Changes to an antibody Fv against an archaeal eL8/eL30/eS12/Gadd45 domain protein

The target was the ribosomal protein eL8/eL30/eS12/Gadd45 domain-containing protein from Candidatus Woesearchaeota archaeon.

Target sequence: MKELKSLIEKGQVTVGTDLTLKNLRLGKIEKVLITKNCPADVREEILRFSDEVKIEQIDKTNIELGTICKKPYAISIIGYLKEK

Starting Fv, with heavy (HC) and light (LC) chains each numbered sequentially: VH: EVQLQESGPSLVKPSQTLSLTCSVTGDSSTSNYSSWIRKFPGNKLEYMGYIESFDITNYHPSLKSRISITRDTSKNQYYLQLNSVTTEDTATYYCARNNGIYWGQGTSVTVSS VL: DIVLTQSPATLSVTPGDSVSLSCRASQSVIRGLHWYQQKSHESPRLLIKYASRSISGIPSRFSGSGSGTDFTLSINSVETEDFGMYFCQQDLYPPYTFGGGTKLEIK

Computed backbone of the complex, before any changes:
Amino acid sequence: MKELKSLIEKGQVTVGTDLTLKNLRLGKIEKVLITKNCPADVREEILRFSDEVKIEQIDKTNIELGTICKKPYAISIIGYLKEK
Amino acid sequence: EVQLQESGPSLVKPSQTLSLTCSVTGDSSTSNYSSWIRKFPGNKLEYMGYIESFDITNYHPSLKSRISITRDTSKNQYYLQLNSVTTEDTATYYCARNNGIYWGQGTSVTVSS
Amino acid sequence: DIVLTQSPATLSVTPGDSVSLSCRASQSVIRGLHWYQQKSHESPRLLIKYASRSISGIPSRFSGSGSGTDFTLSINSVETEDFGMYFCQQDLYPPYTFGGGTKLEIK
């Protein structure tokens, strides 16, 4: 969790569904973390990338992840960017 | 065409540090995970951990205090360091990439007095 | 940690038989379950990814099915080159874990 805050500050992750899906479609993501209550339609869209992208689930709700990311809204997914 | 080769000592004394190198040829992608897996006597496999972009690592909790996985992308090499070994660390050690598509041939390590 | 339980531990067959190998997870891994073959003196070889996806270069006699907690690797008409160990592996929840293996041996 401390590690995630540092990655956000360094711009090494994408936070939230829209930004993560955008960067997935651009081929810039190598790993996605999903929350245990990630909406099913979001999860299914992420799983379409499973041949190229590692997908892990964390034991946190999207509200809990939002709090960790210091956002006033729920966060269902975090994308880990590839190096350039 | 992608080839992985483990190298390092075949015999290590208890309490010493095991250091292994994985050399990669035919693939220079930094977006591929590099993993270390070991196989104990008795055909039991353990996923030790991985390193990914920005040197982000994930280690098996039972190894977390003793393990280090690092890389030198300019040499296409990945490294395993396992501190304070015991005879229970006797195993064949493998490096793997591309989510298990590519494996090295494995290197047998015996921990013995 | 997610425990993967493989059964049977040993399966003795004659070439030409069709067989099924079981892997059961202690909690759902959705479809994050993969199958490996390891023959004597060789490295593991990925056979099936994400429960049922084929891998280029793997004979079509290998197929996988299942989701959640119960998974099956099927080998249609076993060939002599297929004898060896078979492992399932999950990668949804760190730490990633392997099953204990099934030994496929000649009767």
């Amino acid at each position: 969790m401390k590690e995630l805050k540092s990655l956000i500050e360094k711009g090494q992750v994408t936070v939230g569904t829209d930004l993560t899906l955008k960067n997935l479609r651009l081929g810039k993501i190598e790993k996605v973390l999903i929350t245990k209550n990630c909406p099913a339609d979001v999860r299914e869209e992420i799983l379409r990338f499973s041949d190229e992208v590692k997908i892990e689930q964390i034991d946190k709700t999207n509200i809990e992840l939002g709090t960790i990311c210091k956002k006033p809204y729920a966060i269902s997914i975090i994308g880990y960017l590839k190096e350039k | 065409e992608v080839q992985l080769q483990e190298s390092g000592p075949s015999l290590v004394k208890p309490s010493q540090t095991l250091s292994l190198t994985c050399s990669v040829t035919g693939d220079s992608s930094t977006s591929n995970y590099s993993s270390w897996i070991r196989k104990f006597p008795g055909n039991k496999l353990e996923y030790m951990g991985y390193i990914e972009s920005f040197d982000i690592t994930n280690y098996h909790p039972s190894l977390k205090s003793r393990i280090s996985i690092t890389r030198d992308t300019s040499k296409n090499q990945y490294y395993l360091q396992l501190n304070s070994v015991t005879t229970e660390d006797t195993a064949t050690y493998y490096c793997a990439r591309n989510n298990g598509i590519y494996w090295g041939q494995g290197t047998s390590v015996t921990v013995s007095s | 940690d997610i425990v993967l339980t493989q059964s049977p531990a040993t399966l003795s067959v004659t070439p030409g038989d069709s067989v099924s190998l079981s892997c059961r997870a202690s909690q759902s891994v959705i479809r994050g379950l993969h199958w490996y073959q390891q023959k004597s003196h060789e490295s593991p070889r990925l056979l099936i990814k994400y429960a049922s996806r084929s891998i280029s270069g793997i004979p079509s006699r290998f197929s996988g099915s299942g989701s959640g907690t119960d998974f099956t690797l099927s080998i249609n008409s076993v060939e002599t080159e297929d004898f060896g160990m078979y492992f399932c592996q999950q990668d949804l929840y760190p730490p990633y874990t392997f099953g204990g293996g099934t030994k496929l041996e000649i009767k």

All structures and outcomes here were predicted by a model, and none was measured in an experiment.

Mutant 1. HC F54R was predicted to bind more weakly than the starting design. The phenylalanine in CDR-H2 had rested against target Q12, L81, K82 and E83. Arginine added hydrogen bonds to Q12 and the L81 backbone but gave up packing on L81 and K82, while HC S53 lost its bond to the E83 backbone. The new polar contacts apparently could not replace a broad aromatic face.

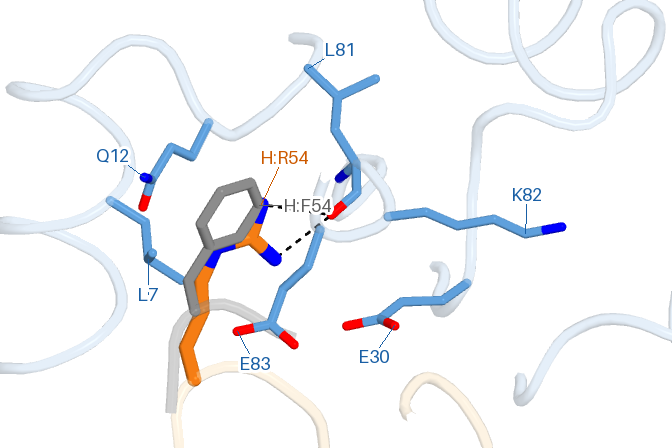
HC F54R near target Q12, L81, K82 and E83, with the old side chain gray, the new one orange and target residues blue. These views use one predicted model apiece and draw its polar contacts as dashes; the text goes by what most predictions agree on, which may be fewer bonds.

Mutant 2. HC Y33K was far inferior by the score. The CDR-H1 tyrosine had packed against target K31 and K54, and the mutant could not be placed on the target with confidence. A positive charge beside two lysines was probably unwelcome.

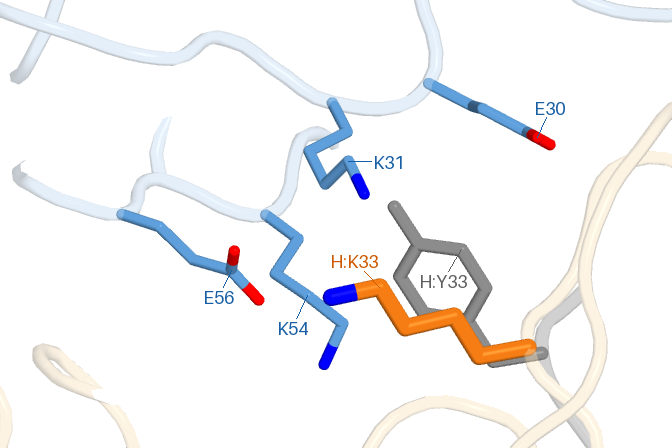
HC Y33K overlaid on the earlier pose, with target E30, K31, K54 and E56.

Mutant 3. HC S53A with LC L92V was predicted to bind far more weakly, and no reliable complex emerged. The CDR-H2 serine had hydrogen-bonded to target E30 and the E83 backbone. The CDR-L3 leucine had packed on E56 and Q57, bonding backbone to backbone with Q57. Either the missing hydroxyl or the shorter, branched valine could have been responsible.

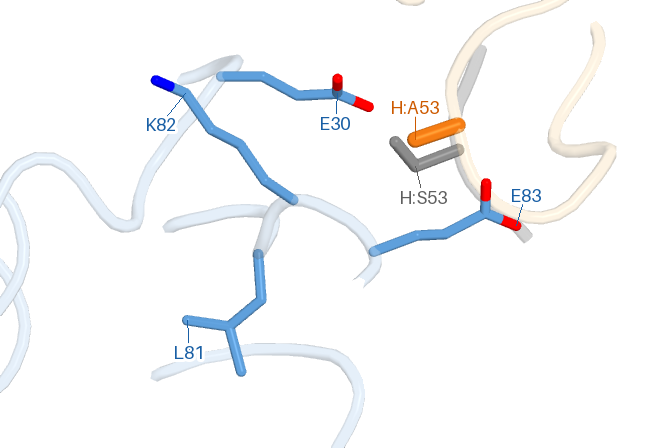
HC S53A overlaid on the earlier pose, with target E30, L81, K82 and E83.

Mutant 4. HC S31D and LC Y96I together were far inferior by the score, leaving the pose uncertain. HC S31 had made no lasting contact, whereas LC Y96 had packed on target K54 and E56 and hydrogen-bonded to E56. Losing the tyrosine seemed the likelier cause, though the added negative charge may also have mattered.

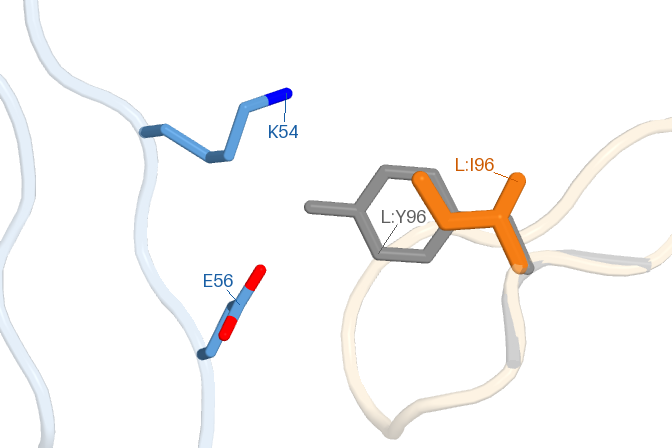
LC Y96I overlaid on the earlier pose, with target K54 and E56.

Mutant 5. For LC L92Y with LC Y93P, the prediction was much weaker binding, without a dependable pose. Both original residues had packed against target Q57 and hydrogen-bonded to it, the leucine through its backbone. A bulkier ring or a rigid proline might have distorted this stretch of CDR-L3.

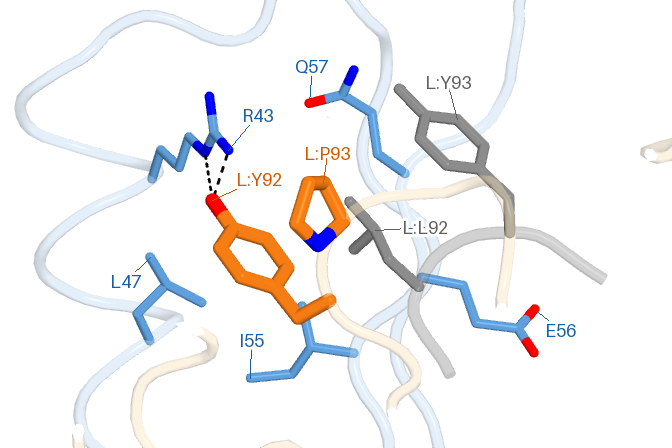
LC L92Y and LC Y93P near target I55, E56 and Q57.

Mutant 6. HC Y33G was far inferior by the score and gave no trustworthy placement. Glycine had no side chain to lay against target K31 and K54, which suggested that this position needed some bulk.

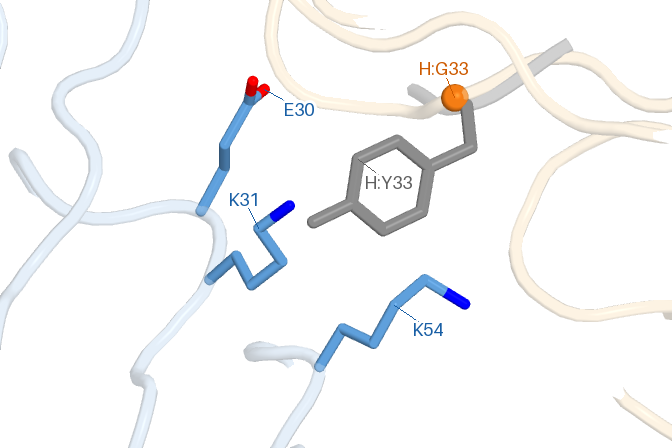
HC Y33G overlaid on the earlier pose, with target E30, K31 and K54.

Mutant 7. HC N99R with LC D91E was predicted to bind more tightly and became the best design so far. The CDR-H3 asparagine had hydrogen-bonded to target K54. Arginine instead reached the backbone of S50, D51 and V53 and packed on E52 and K54, although LC Y50 lost its bond to the S50 backbone. In CDR-L3, aspartate had only grazed I55 and E56, but the longer glutamate formed a salt bridge with K54. Arginine suits the exposed carbonyls at a helix end, and glutamate suits a lysine, so either change or both could have helped.

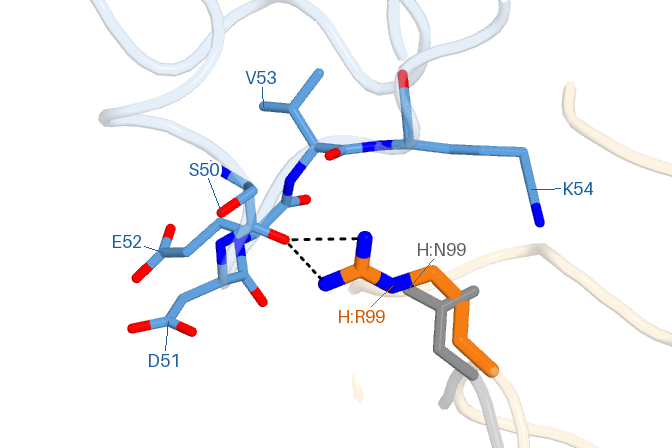
HC N99R with target S50, D51, E52, V53 and K54.

Mutant 8. HC Y50A with LC R31G was predicted to bind far more weakly than the best design so far. The CDR-H2 tyrosine had hydrogen-bonded to target K31 and E56, and the CDR-L1 arginine had formed a salt bridge with E44. Neither small replacement kept a steady contact, and HC Y33 and HC R99 each lost a bond to the target backbone. The cost could not be divided between the changes.

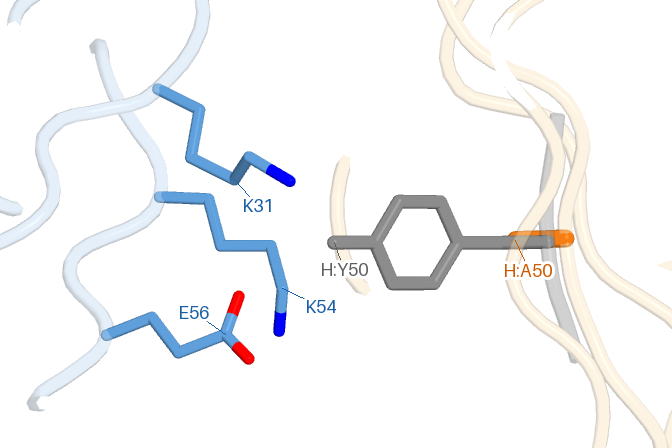
HC Y50A with target K31, K54 and E56.

Mutant 9. HC E52I with HC S53V was far inferior by the score, and its position on the target was unresolved. The glutamate had sat near the like charge of target E30 but formed a salt bridge with K31, while the serine had bonded to E30 and E83. Two hydrophobic side chains were presumably a poor match for this charged patch.

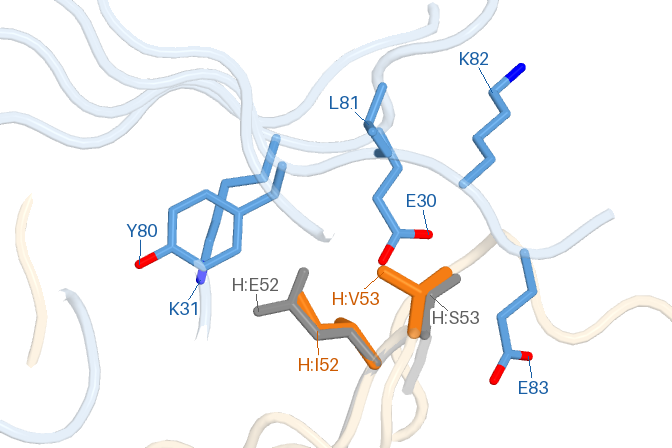
HC E52I and HC S53V overlaid on the earlier pose, with target E30, K31, K82 and E83.

Mutant 10. LC Y93I was superior by the score and was carried forward. Tyrosine had packed on target Q57 and hydrogen-bonded to it, whereas isoleucine only brushed it. Elsewhere, HC Y50 gained packing on K54. The contacts did not clearly explain the improvement, but the tyrosine was evidently dispensable.

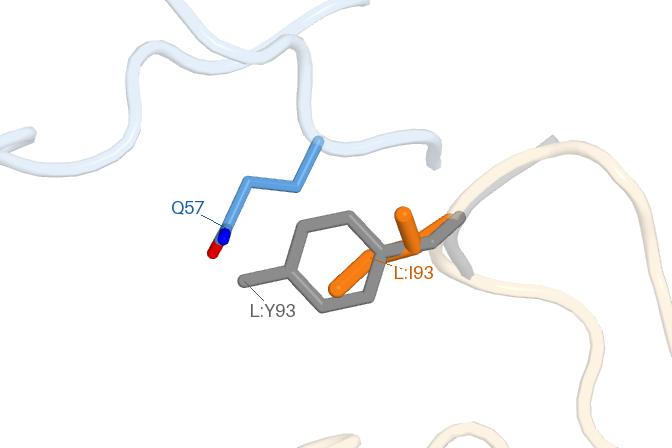
LC Y93I with target Q57.

Mutant 11. LC R31V left predicted binding about the same and was not kept. A salt bridge with target E44 gave way to packing on L47, apparently an even trade. This pointed to HC Y50A as the larger problem in mutant 8, although glycine, unlike valine, had offered no substitute contact.

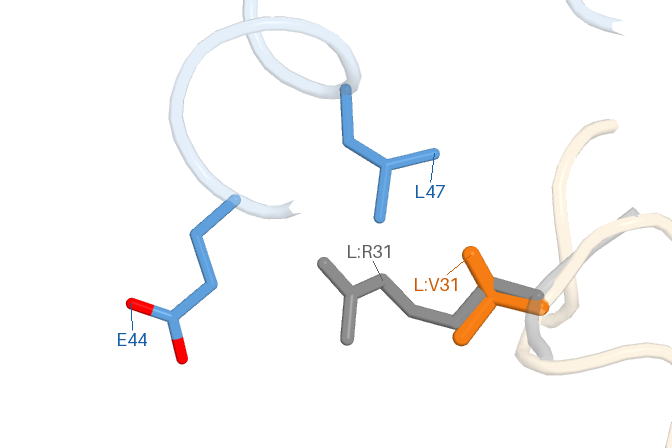
LC R31V with target E44 and L47.

Mutant 12. HC N98S was about level by the score and was also set aside. Neither side chain at this CDR-H3 position touched the target consistently, so there was probably little to gain or lose.

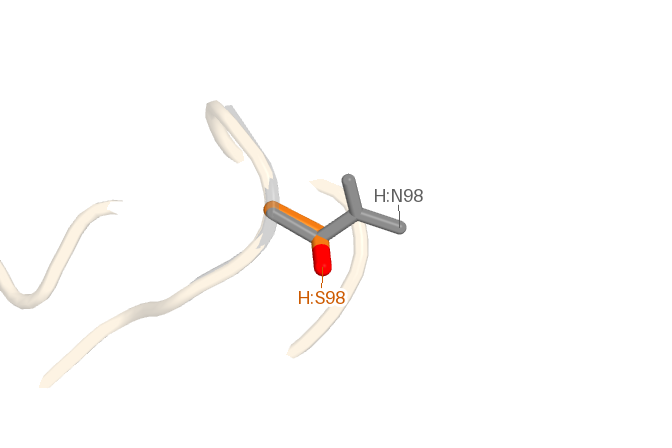
HC N98S, with no target residue close enough to be drawn.

Mutant 13. LC G32V was predicted to bind more tightly, making it the best design so far. The CDR-L1 glycine had had no stable contact, and valine came lightly against target L47 and I55. It may have filled a gap beside these hydrophobic residues or stiffened the loop, but such faint contacts left the reason open.

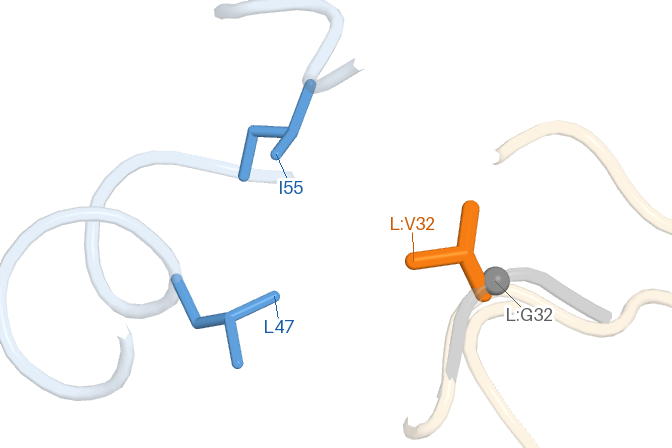
LC G32V with target L47 and I55.

Mutant 14. With HC Y33I, predicted binding was essentially unchanged, and the tyrosine was retained. In the best design so far, it had bonded to the target E30 backbone and packed on K54. Isoleucine kept only the packing. HC F54 gained contact with L81, while HC R99 lost its bond to the V53 backbone. Uncharged bulk thus seemed to matter more here than the ring or hydroxyl.

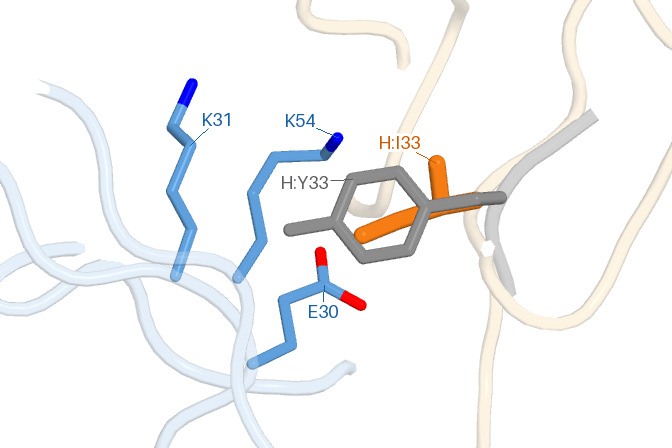
HC Y33I with target E30, K31 and K54.

Mutant 15. HC Y33K, now made on the improved design, was far inferior by the score. Lysine kept the bond to the target E30 backbone and packed on E30 and K54. However, LC E91 lost its salt bridge with K54, and HC S53 lost its packing on K82 and its bond to the E83 backbone. As in mutant 2, the positive charge was the likely trouble, here apparently disturbing other contacts.

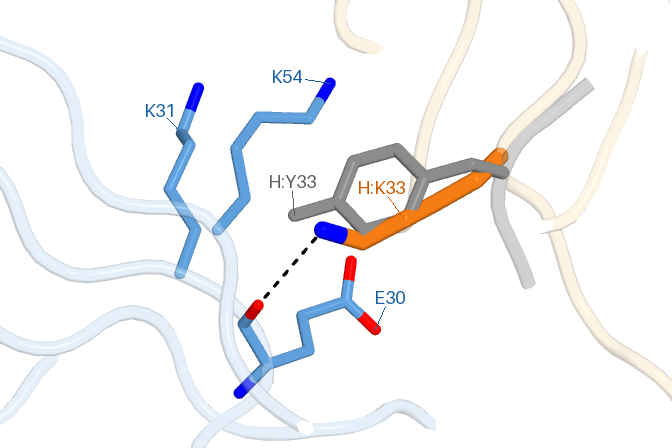
HC Y33K with target E30, K31 and K54.

Mutant 16. HC S53N with HC R99W was predicted to bind more weakly. Asparagine still bonded to target E30 and reached the L81 backbone, but lost serine's bond to the E83 backbone. Tryptophan packed on E52, V53 and K54 without arginine's bonds to the S50 and V53 backbone. HC Y33 and HC Y50 also lost one hydrogen bond each. Contacts gained elsewhere seemingly did not compensate, and neither change could be singled out.

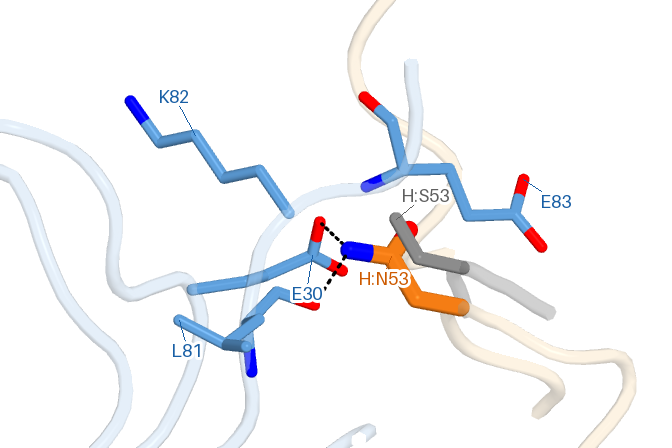
HC S53N with target E30, L81, K82 and E83.

The best design overall was mutant 13, which carried HC N99R, LC D91E, LC Y93I and LC G32V. It was far superior to the start by the score, and its interface was predicted with confidence.

Final sequence: VH: EVQLQESGPSLVKPSQTLSLTCSVTGDSSTSNYSSWIRKFPGNKLEYMGYIESFDITNYHPSLKSRISITRDTSKNQYYLQLNSVTTEDTATYYCARNRGIYWGQGTSVTVSS VL: DIVLTQSPATLSVTPGDSVSLSCRASQSVIRVLHWYQQKSHESPRLLIKYASRSISGIPSRFSGSGSGTDFTLSINSVETEDFGMYFCQQELIPPYTFGGGTKLEIK

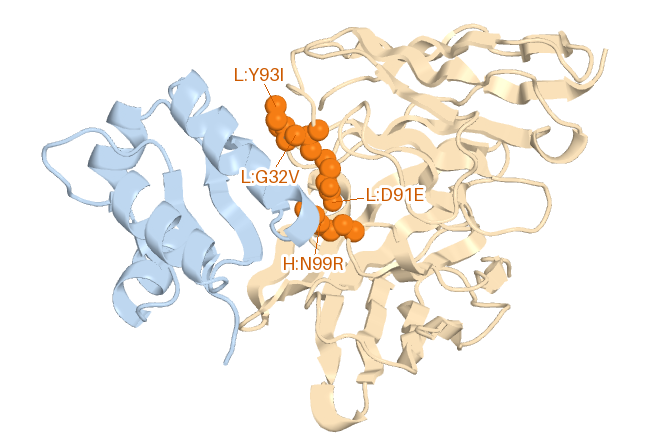
The final complex, with the target pale blue, the binder pale orange and the changed side chains as orange spheres.

The predictions favored a binder that surrounded target K54. This meant an uncharged, bulky residue at HC 33 (tyrosine or isoleucine), tyrosines at HC 50 and LC 96 that also bonded to E56, and the pairing of LC E91 with HC R99, whose arginine reached the nearby target backbone.

Around target E30, K31 and E83, they favored keeping the acidic HC E52, the small hydroxyl of HC S53 and the aromatic HC F54. Beside Q57, they favored retaining LC L92, with isoleucine at LC 93, and beside L47 and I55, valine at LC 32. Support for HC 50, 52, 53 and 99 and LC 91, 92 and 96 came only from paired changes. LC 31 and HC 98 tolerated valine and serine, respectively.

The clearest things to avoid, by these predictions, were lysine or glycine at HC 33 and arginine at HC 54. Replacing the hydrogen-bonding side chains at HC 50, 52 and 53 or LC 96 with nonpolar ones also looked risky.